Engineer: The surface our nanobody covers is a mostly helical face of a DUF2249 domain-containing protein from Terasakiella, edged by loops.

The target is MTIKANNNYPCDGKIPEGWDLPELKDRVEIKDNCVFADLTGLSAPTPMVGTLKILEQLSTEQHFEGLYPHSPIQLFPHLNENGWSWEVLEKTPKGVTLKIFKESKTA

The starting binder is QVQLQESGGGLVQAGGSLRLSCKASGIIVSTNYMTWYRQAPGKERELVALIMRNGNTYTVDSVKGRFTISRDNVQNTVYLEMNNLKPEDTAVYYCNAFTLGGLVDYWGQGTQVTVSS

The predicted pose of the binder on its target:
Amino acid sequence: MTIKANNNYPCDGKIPEGWDLPELKDRVEIKDNCVFADLTGLSAPTPMVGTLKILEQLSTEQHFEGLYPHSPIQLFPHLNENGWSWEVLEKTPKGVTLKIFKESKTA
Amino acid sequence: QVQLQESGGGLVQAGGSLRLSCKASGIIVSTNYMTWYRQAPGKERELVALIMRNGNTYTVDSVKGRFTISRDNVQNTVYLEMNNLKPEDTAVYYCNAFTLGGLVDYWGQGTQVTVSS
Repeated sequence: MTIKANNNYPCDGKIPEGWDLPELKDRVEIKDNCVFADLTGLSAPTPMVGTLKILEQLSTEQHFEGLYPHSPIQLFPHLNENGWSWEVLEKTPKGVTLKIFKESKTA
Repeated sequence: QVQLQESGGGLVQAGGSLRLSCKASGIIVSTNYMTWYRQAPGKERELVALIMRNGNTYTVDSVKGRFTISRDNVQNTVYLEMNNLKPEDTAVYYCNAFTLGGLVDYWGQGTQVTVSS
């Protein structure tokens, strides 16, 4: 696994209609197949709930990148249980950027 | 059709207790992520509690130690037990479900909780 330096925000699109994510208002950007959320400044368990809601709504082609205030260790067992892979893209004083993805989503 | 129906709200004095219920149909509560949110007048809807599919529970700091989320898999119902209620807990409380493989959340219609001092 390789941490990608200094390019934390590959996505800059608008959130799709129908995504009712009150805890993530104004924090989500979507471009192509990448859904990004800036979760810094949120207290537990809000970053985890927001992450799970996004993952539940991802299409087969999409992946999620989350910027967390610290490593979201409580999230990892839930990712594993649901077949999600993850890798750390970057660690900085601002936080930890995590990529979460599946190789494929079964229909 | 998925439906979530909240009940159990009402008027209560500060320091009192209430138990909210969320009866689900069209989904199975034990195979979904179930949450409670609340919305006070003029404020945005905010997360209160979460119960995971494996039964682990989480609450936000403002209600930690006072509110408990739980579920009854036989009745297909999720609960929010609210103790030591404070006026700032006054809000409409909403049940929410993430469906497995779904495209959007499901929400109930809400139940009003009013805490008087």

Numbering runs sequentially along each chain, with no antibody scheme. What meets what?

Analyst: The binder's L47, L50, M52, Y33 and F98 cover the target's nonpolar P45, M48, V49 and L52. Its Y37, N96 and D105 make polar contacts with target K53. Every structure and outcome here is computed, and no affinity is measured. Each variant is compared with the parent, the best design so far.

Engineer: In the binder's CDR3, F98 rests on target L52 and K53, and G101 grazes E56. Evaluate F98Y with G101Y.

Analyst: Predicted affinity decreases, and the variant has no reliable pose. The added hydroxyl or the bulk replacing glycine could be responsible.

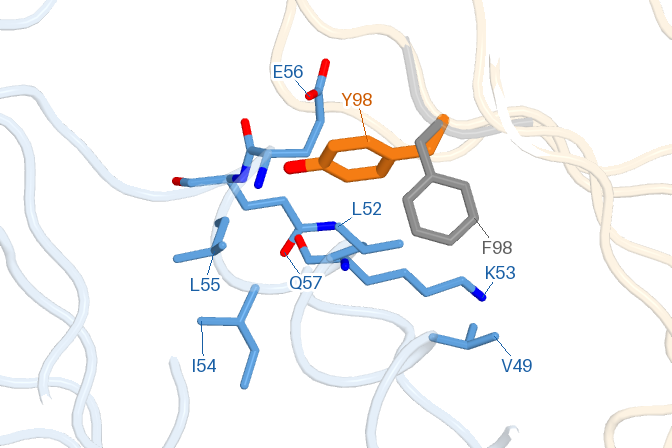
F98Y overlaid on the parent's pose near L52 and K53, with the old side chain gray, the new one orange and target residues blue. Dashes in these pictures mark polar contacts in a single prediction; the description keeps to bonds found in a majority of the models.

Engineer: N54 in CDR2 brushes target H78. N54E with F98H: good idea or bad?

Analyst: Bad; predicted binding drops, and the placement is uncertain. Histidine may be too polar beside target L52, though N54E could contribute.

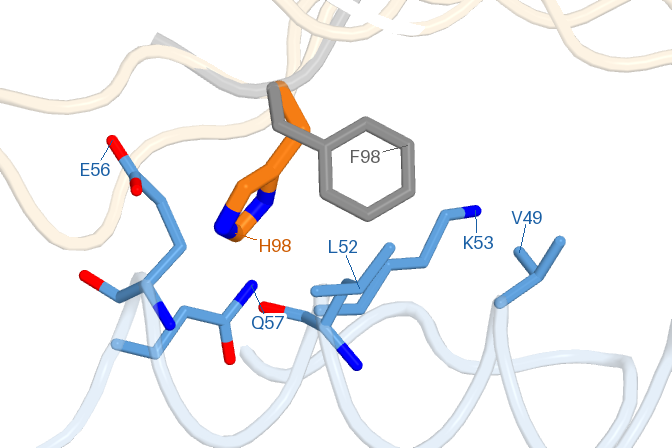
F98H overlaid on the parent's pose near L52 and K53.

Engineer: In CDR3, G102 skims target E56 and V104 has no lasting contact. Verdict on G102L with V104K?

Analyst: Detrimental in the prediction, with no dependable pose. Larger side chains may crowd the loop, but the two effects are inseparable.

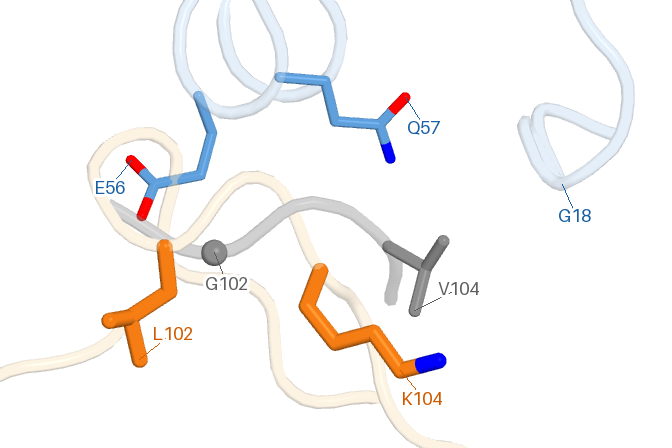
G102L and V104K overlaid on the parent's pose near E56 and Q57.

Engineer: Y58 in CDR2 lies against target P45, M48 and Q74. How does binding shift, if at all, with Y58D and V104G?

Analyst: It shifts upward in the model, making this the parent. D58 keeps only P45, and G104 just reaches E56. Contacts don't explain the gain; either mutation might relieve strain.

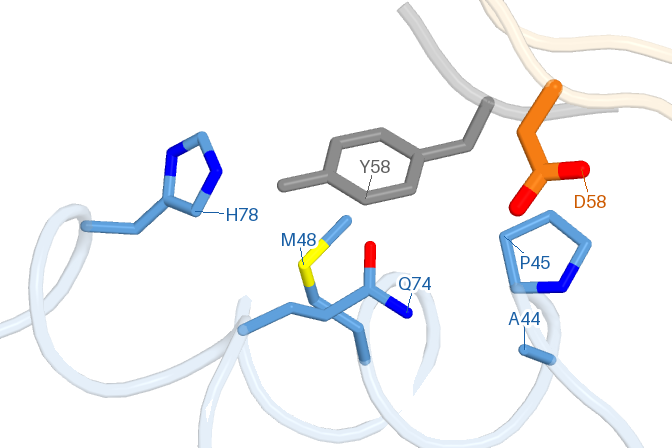
Y58D near P45, M48 and Q74.

Engineer: L50 in CDR2 sits on target V49. True or false: L50K boosts affinity.

Analyst: False; predicted affinity falls sharply, and no convincing pose emerges. Burying a charge against that nonpolar patch is probably costly.

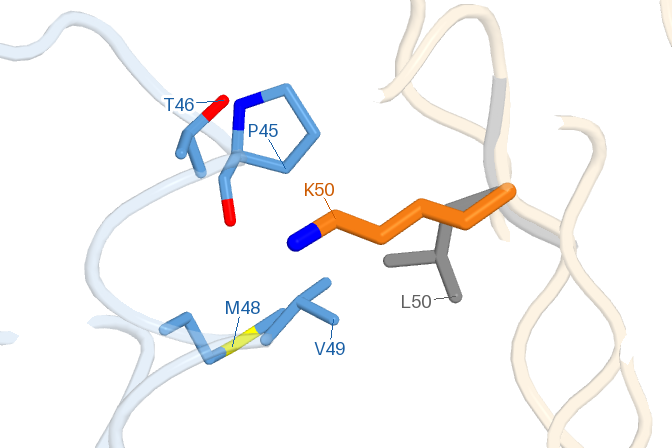
L50K overlaid on the parent's pose near P45 and V49.

Engineer: L100 in CDR3 contacts target L52, E56 and N82. Evaluate L100Y.

Analyst: Expected affinity decreases. Y100 keeps E56 and N82, reaches L55 and W84, and hydrogen-bonds to W84, but loses L52. Accommodating the hydroxyl may pull the ring away from that leucine.

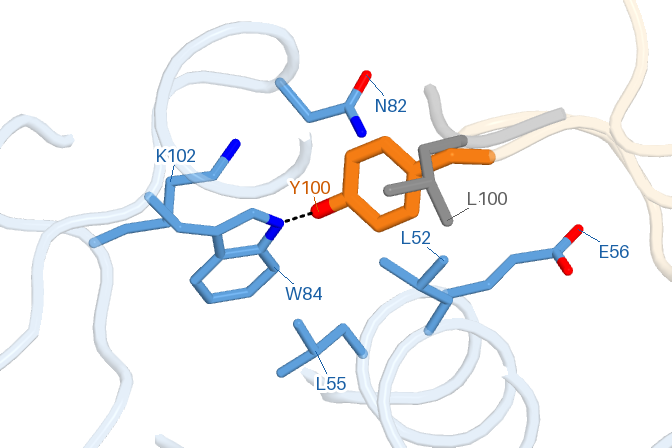
L100Y among L52, L55, E56, N82 and W84.

Engineer: The binder's D58 touches target P45. D58W: good idea or bad?

Analyst: Bad; modelled binding drops steeply, and the pose is unreliable. The indole may be too bulky here.

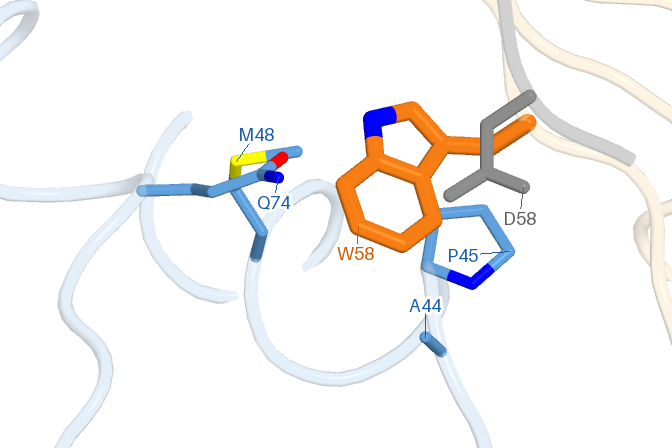
D58W near P45, M48 and Q74.

Engineer: Back to L100, against target L52, E56 and N82. Verdict on L100F?

Analyst: Predicted to be beneficial, so it joins the parent. F100 keeps all three and adds L55 and W84, although binder M52 loses target H78. Without tyrosine's hydroxyl, the ring seems able to span the pocket from L52 to W84.

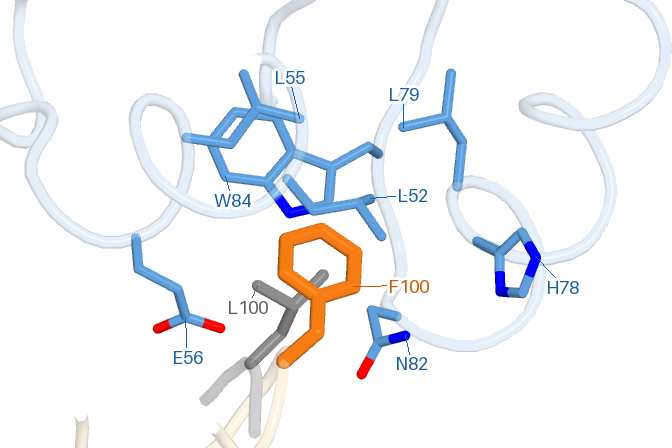
L100F among L52, L55, E56, N82 and W84.

Engineer: Y33 in CDR1 now contacts target L52 and hydrogen-bonds to H78, while D105 in CDR3 forms a salt bridge with K53. How does binding shift with Y33R and D105N?

Analyst: Far downward in the prediction, with no trustworthy pose. One mutation puts charge beside a leucine and the other removes the charge paired with K53; either could hurt.

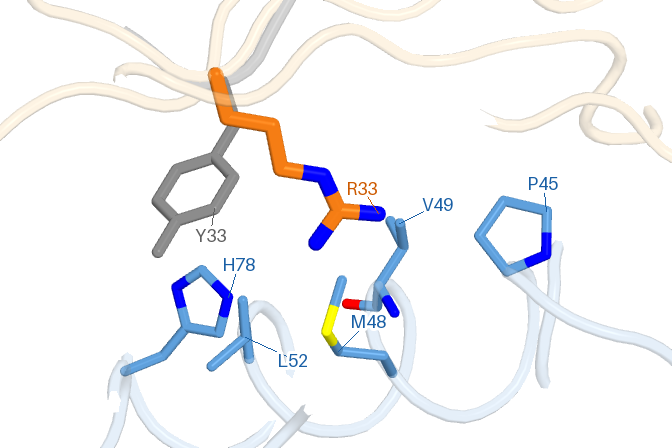
Y33R overlaid on the parent's pose near L52 and H78.

Engineer: L50 now covers target P45 and V49, and T99 in CDR3 grazes E56. True or false: L50Y with T99V boosts affinity.

Analyst: False; computed affinity goes far down, and the placement is doubtful. Tyrosine may overfill leucine's space, but T99V isn't excluded.

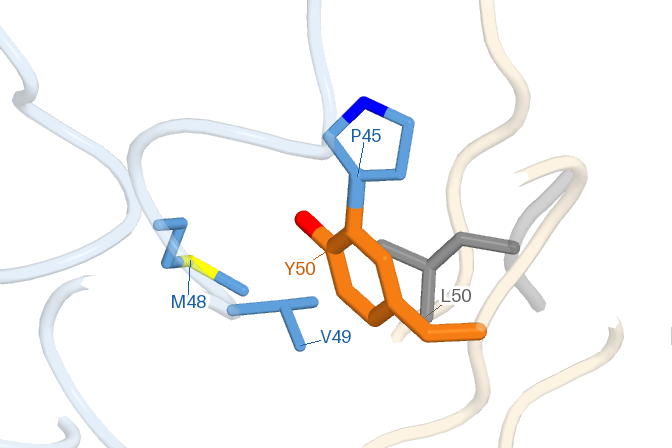
L50Y near P45, M48 and V49.

Engineer: F100 fills the pocket between target L52 and W84, and D105 pairs with K53. Evaluate F100L with D105E.

Analyst: Predicted affinity decreases greatly. The binder shifts, and L100 retains only L55, N82 and W84. E105 still bridges to K53, but binder N96 loses its hydrogen bond there. Both the smaller pocket residue and the longer acid may contribute.

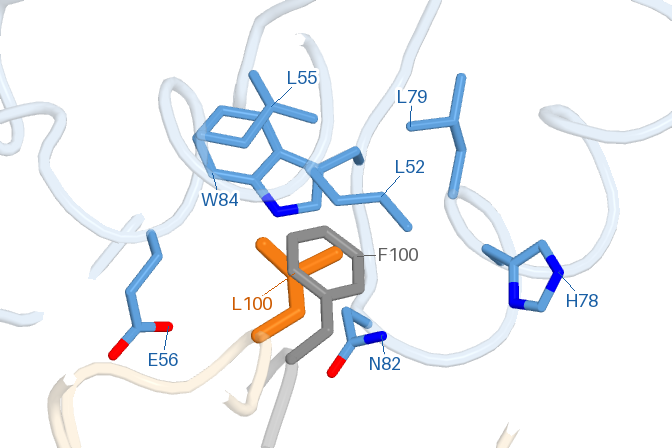
F100L among L52, L55, N82 and W84.

Engineer: In CDR3, T99 brushes target E56 and L103 has no stable contact. T99S with L103G: good idea or bad?

Analyst: Good; predicted affinity rises, and both carry forward. S99 and G103 only skim E56, while framework W107 gains target P22. A slimmer loop may settle more easily, though neither mutation earns the credit alone.

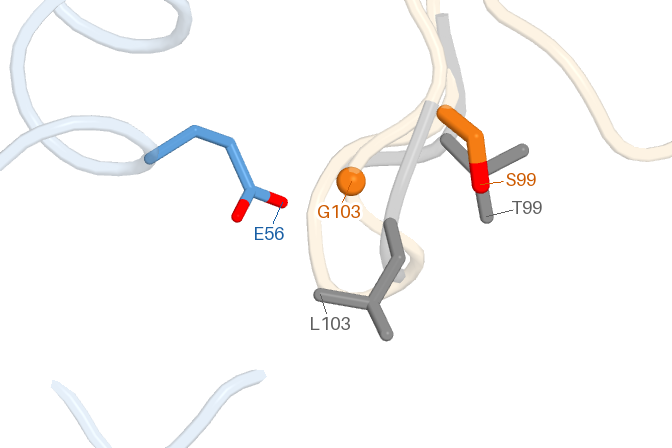
T99S and L103G near E56.

Engineer: F100 contacts target L52, L55, E56, N82 and W84. Verdict on F100I?

Analyst: Strongly detrimental in the model. I100 keeps only L52 and N82. Elsewhere, binder D61 loses target S43 and F98 loses E56, despite new contacts for the binder's L47, M52 and F98. Branched isoleucine probably lacks the ring's reach.

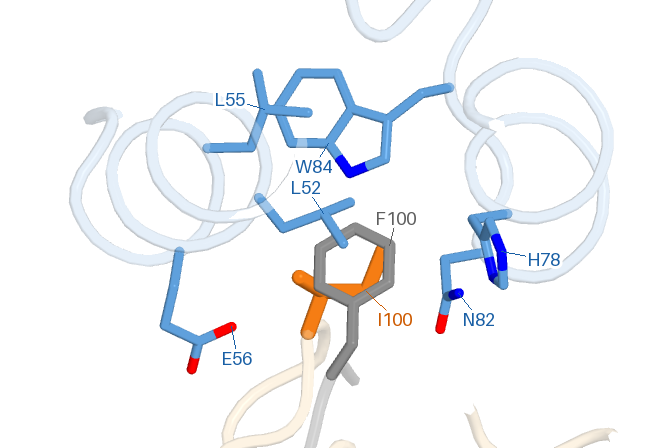
F100I among L52, L55, N82 and W84.

Engineer: N56 in CDR2 has no regular target contact. How does binding shift when N56I accompanies F100I in that pocket?

Analyst: It is predicted to shift far downward. I56 finds no partner, and I100 again holds only L52 and N82. A new backbone hydrogen bond from binder G104 to target E56 apparently cannot compensate.

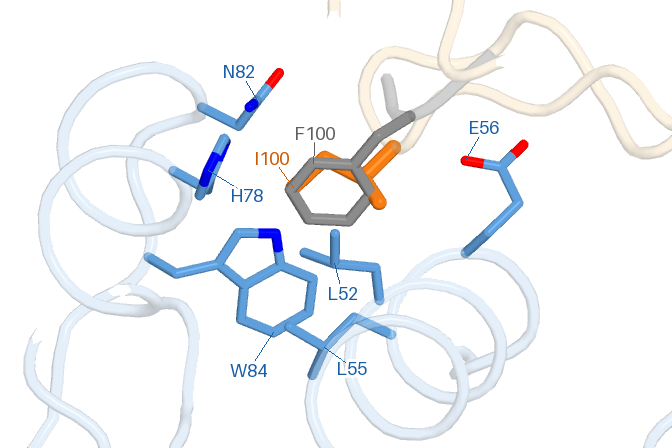
F100I, from the variant with N56I, near L52, N82 and W84.

Engineer: F98 now lies across target L52, K53 and E56. True or false: F98Q boosts affinity.

Analyst: False; predicted affinity plunges, leaving no credible pose. This single mutation suggests that a nonpolar ring suits L52 and the hydrocarbon stem of K53, consistent with the tyrosine and histidine variants.

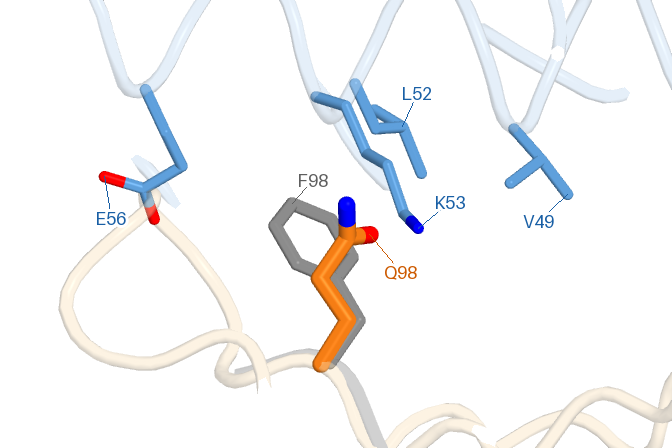
F98Q overlaid on the parent's pose near L52, K53 and E56.

Engineer: The binder's N54 now has no persistent contact. Evaluate N54D.

Analyst: No discernible effect on predicted affinity, so the parent stays. D54 also stays clear of the target, probably leaving its charge in solvent.

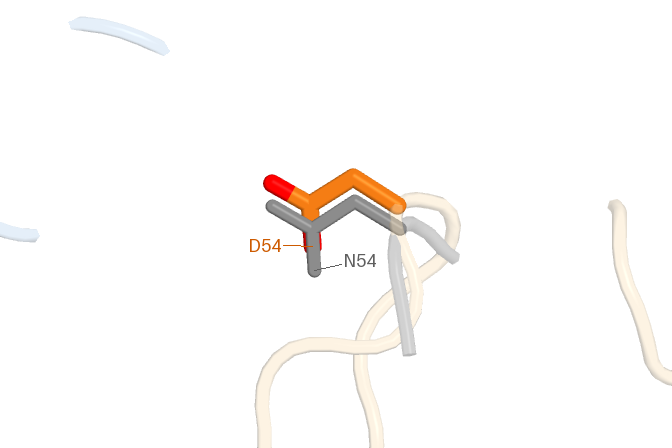
N54D, with no target residue close enough to draw.

Engineer: R53 in CDR2 forms a salt bridge with target E81, and F100 occupies its pocket. R53T with F100I: good idea or bad?

Analyst: Bad; modelled binding drops, though less than with F100I alone. T53 gives up the bridge and grazes H78. I100 reaches L52, L55, E56 and N82, but still misses W84. That fuller fit may soften the loss, so the bridge's own value is unclear.

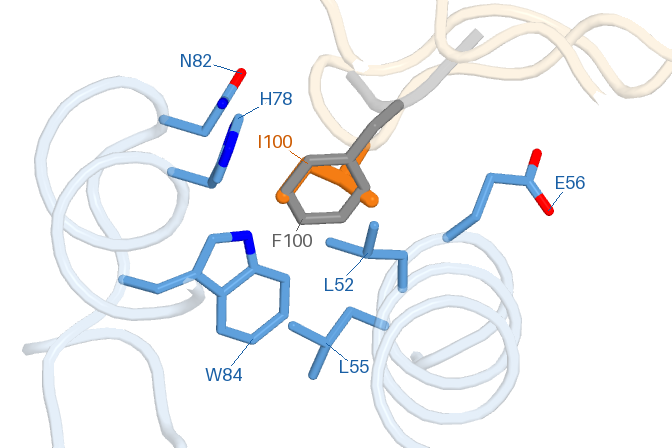
F100I, from the variant with R53T, near L52, L55 and W84.

Engineer: Neither N54 nor N56 of the binder engages the target consistently. Verdict on N54D with N56I?

Analyst: Neutral in the prediction. Neither gains a contact, which further suggests that F100I drives the loss when paired with N56I.

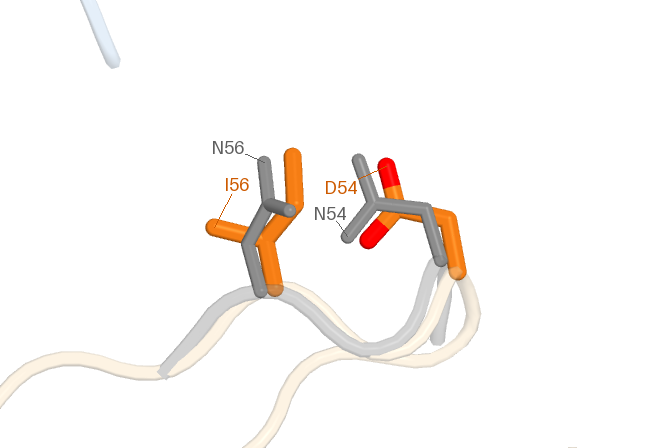
N54D and N56I, with no target residue close enough to draw.

Engineer: Which design comes out best?

Analyst: The parent carrying Y58D, T99S, L100F, L103G and V104G. It is predicted to bind far better than the start, with a confidently modelled interface.

Its sequence is QVQLQESGGGLVQAGGSLRLSCKASGIIVSTNYMTWYRQAPGKERELVALIMRNGNTDTVDSVKGRFTISRDNVQNTVYLEMNNLKPEDTAVYYCNAFSFGGGGDYWGQGTQVTVSS

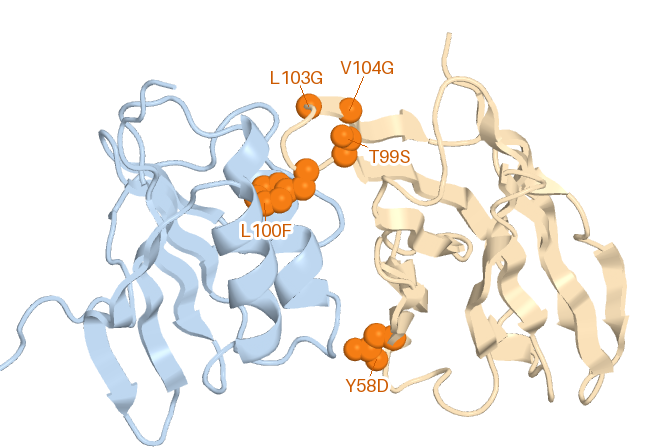
The final complex, with the target pale blue, the binder pale orange and the changed side chains as orange spheres.

Engineer: What does this target want from a binder?

Analyst: The predictions favor phenylalanine at binder position 100, spanning target L52, L55 and W84, another at 98 over L52 and K53, and leucine at 50 against P45 and V49. They favor keeping Y33 by target H78 and D105 by K53, though those are varied only in pairs. The binder's Y37 and N96 also hydrogen-bond to K53, but go untested.

Small residues at binder positions 58, 99, 103 and 104 accompany predicted gains, again in pairs, while 54 and 56 appear tolerant. The predictions argue against charge at 50, polar replacements at 98, tryptophan at 58, and either a hydroxyl or an aliphatic side chain at 100.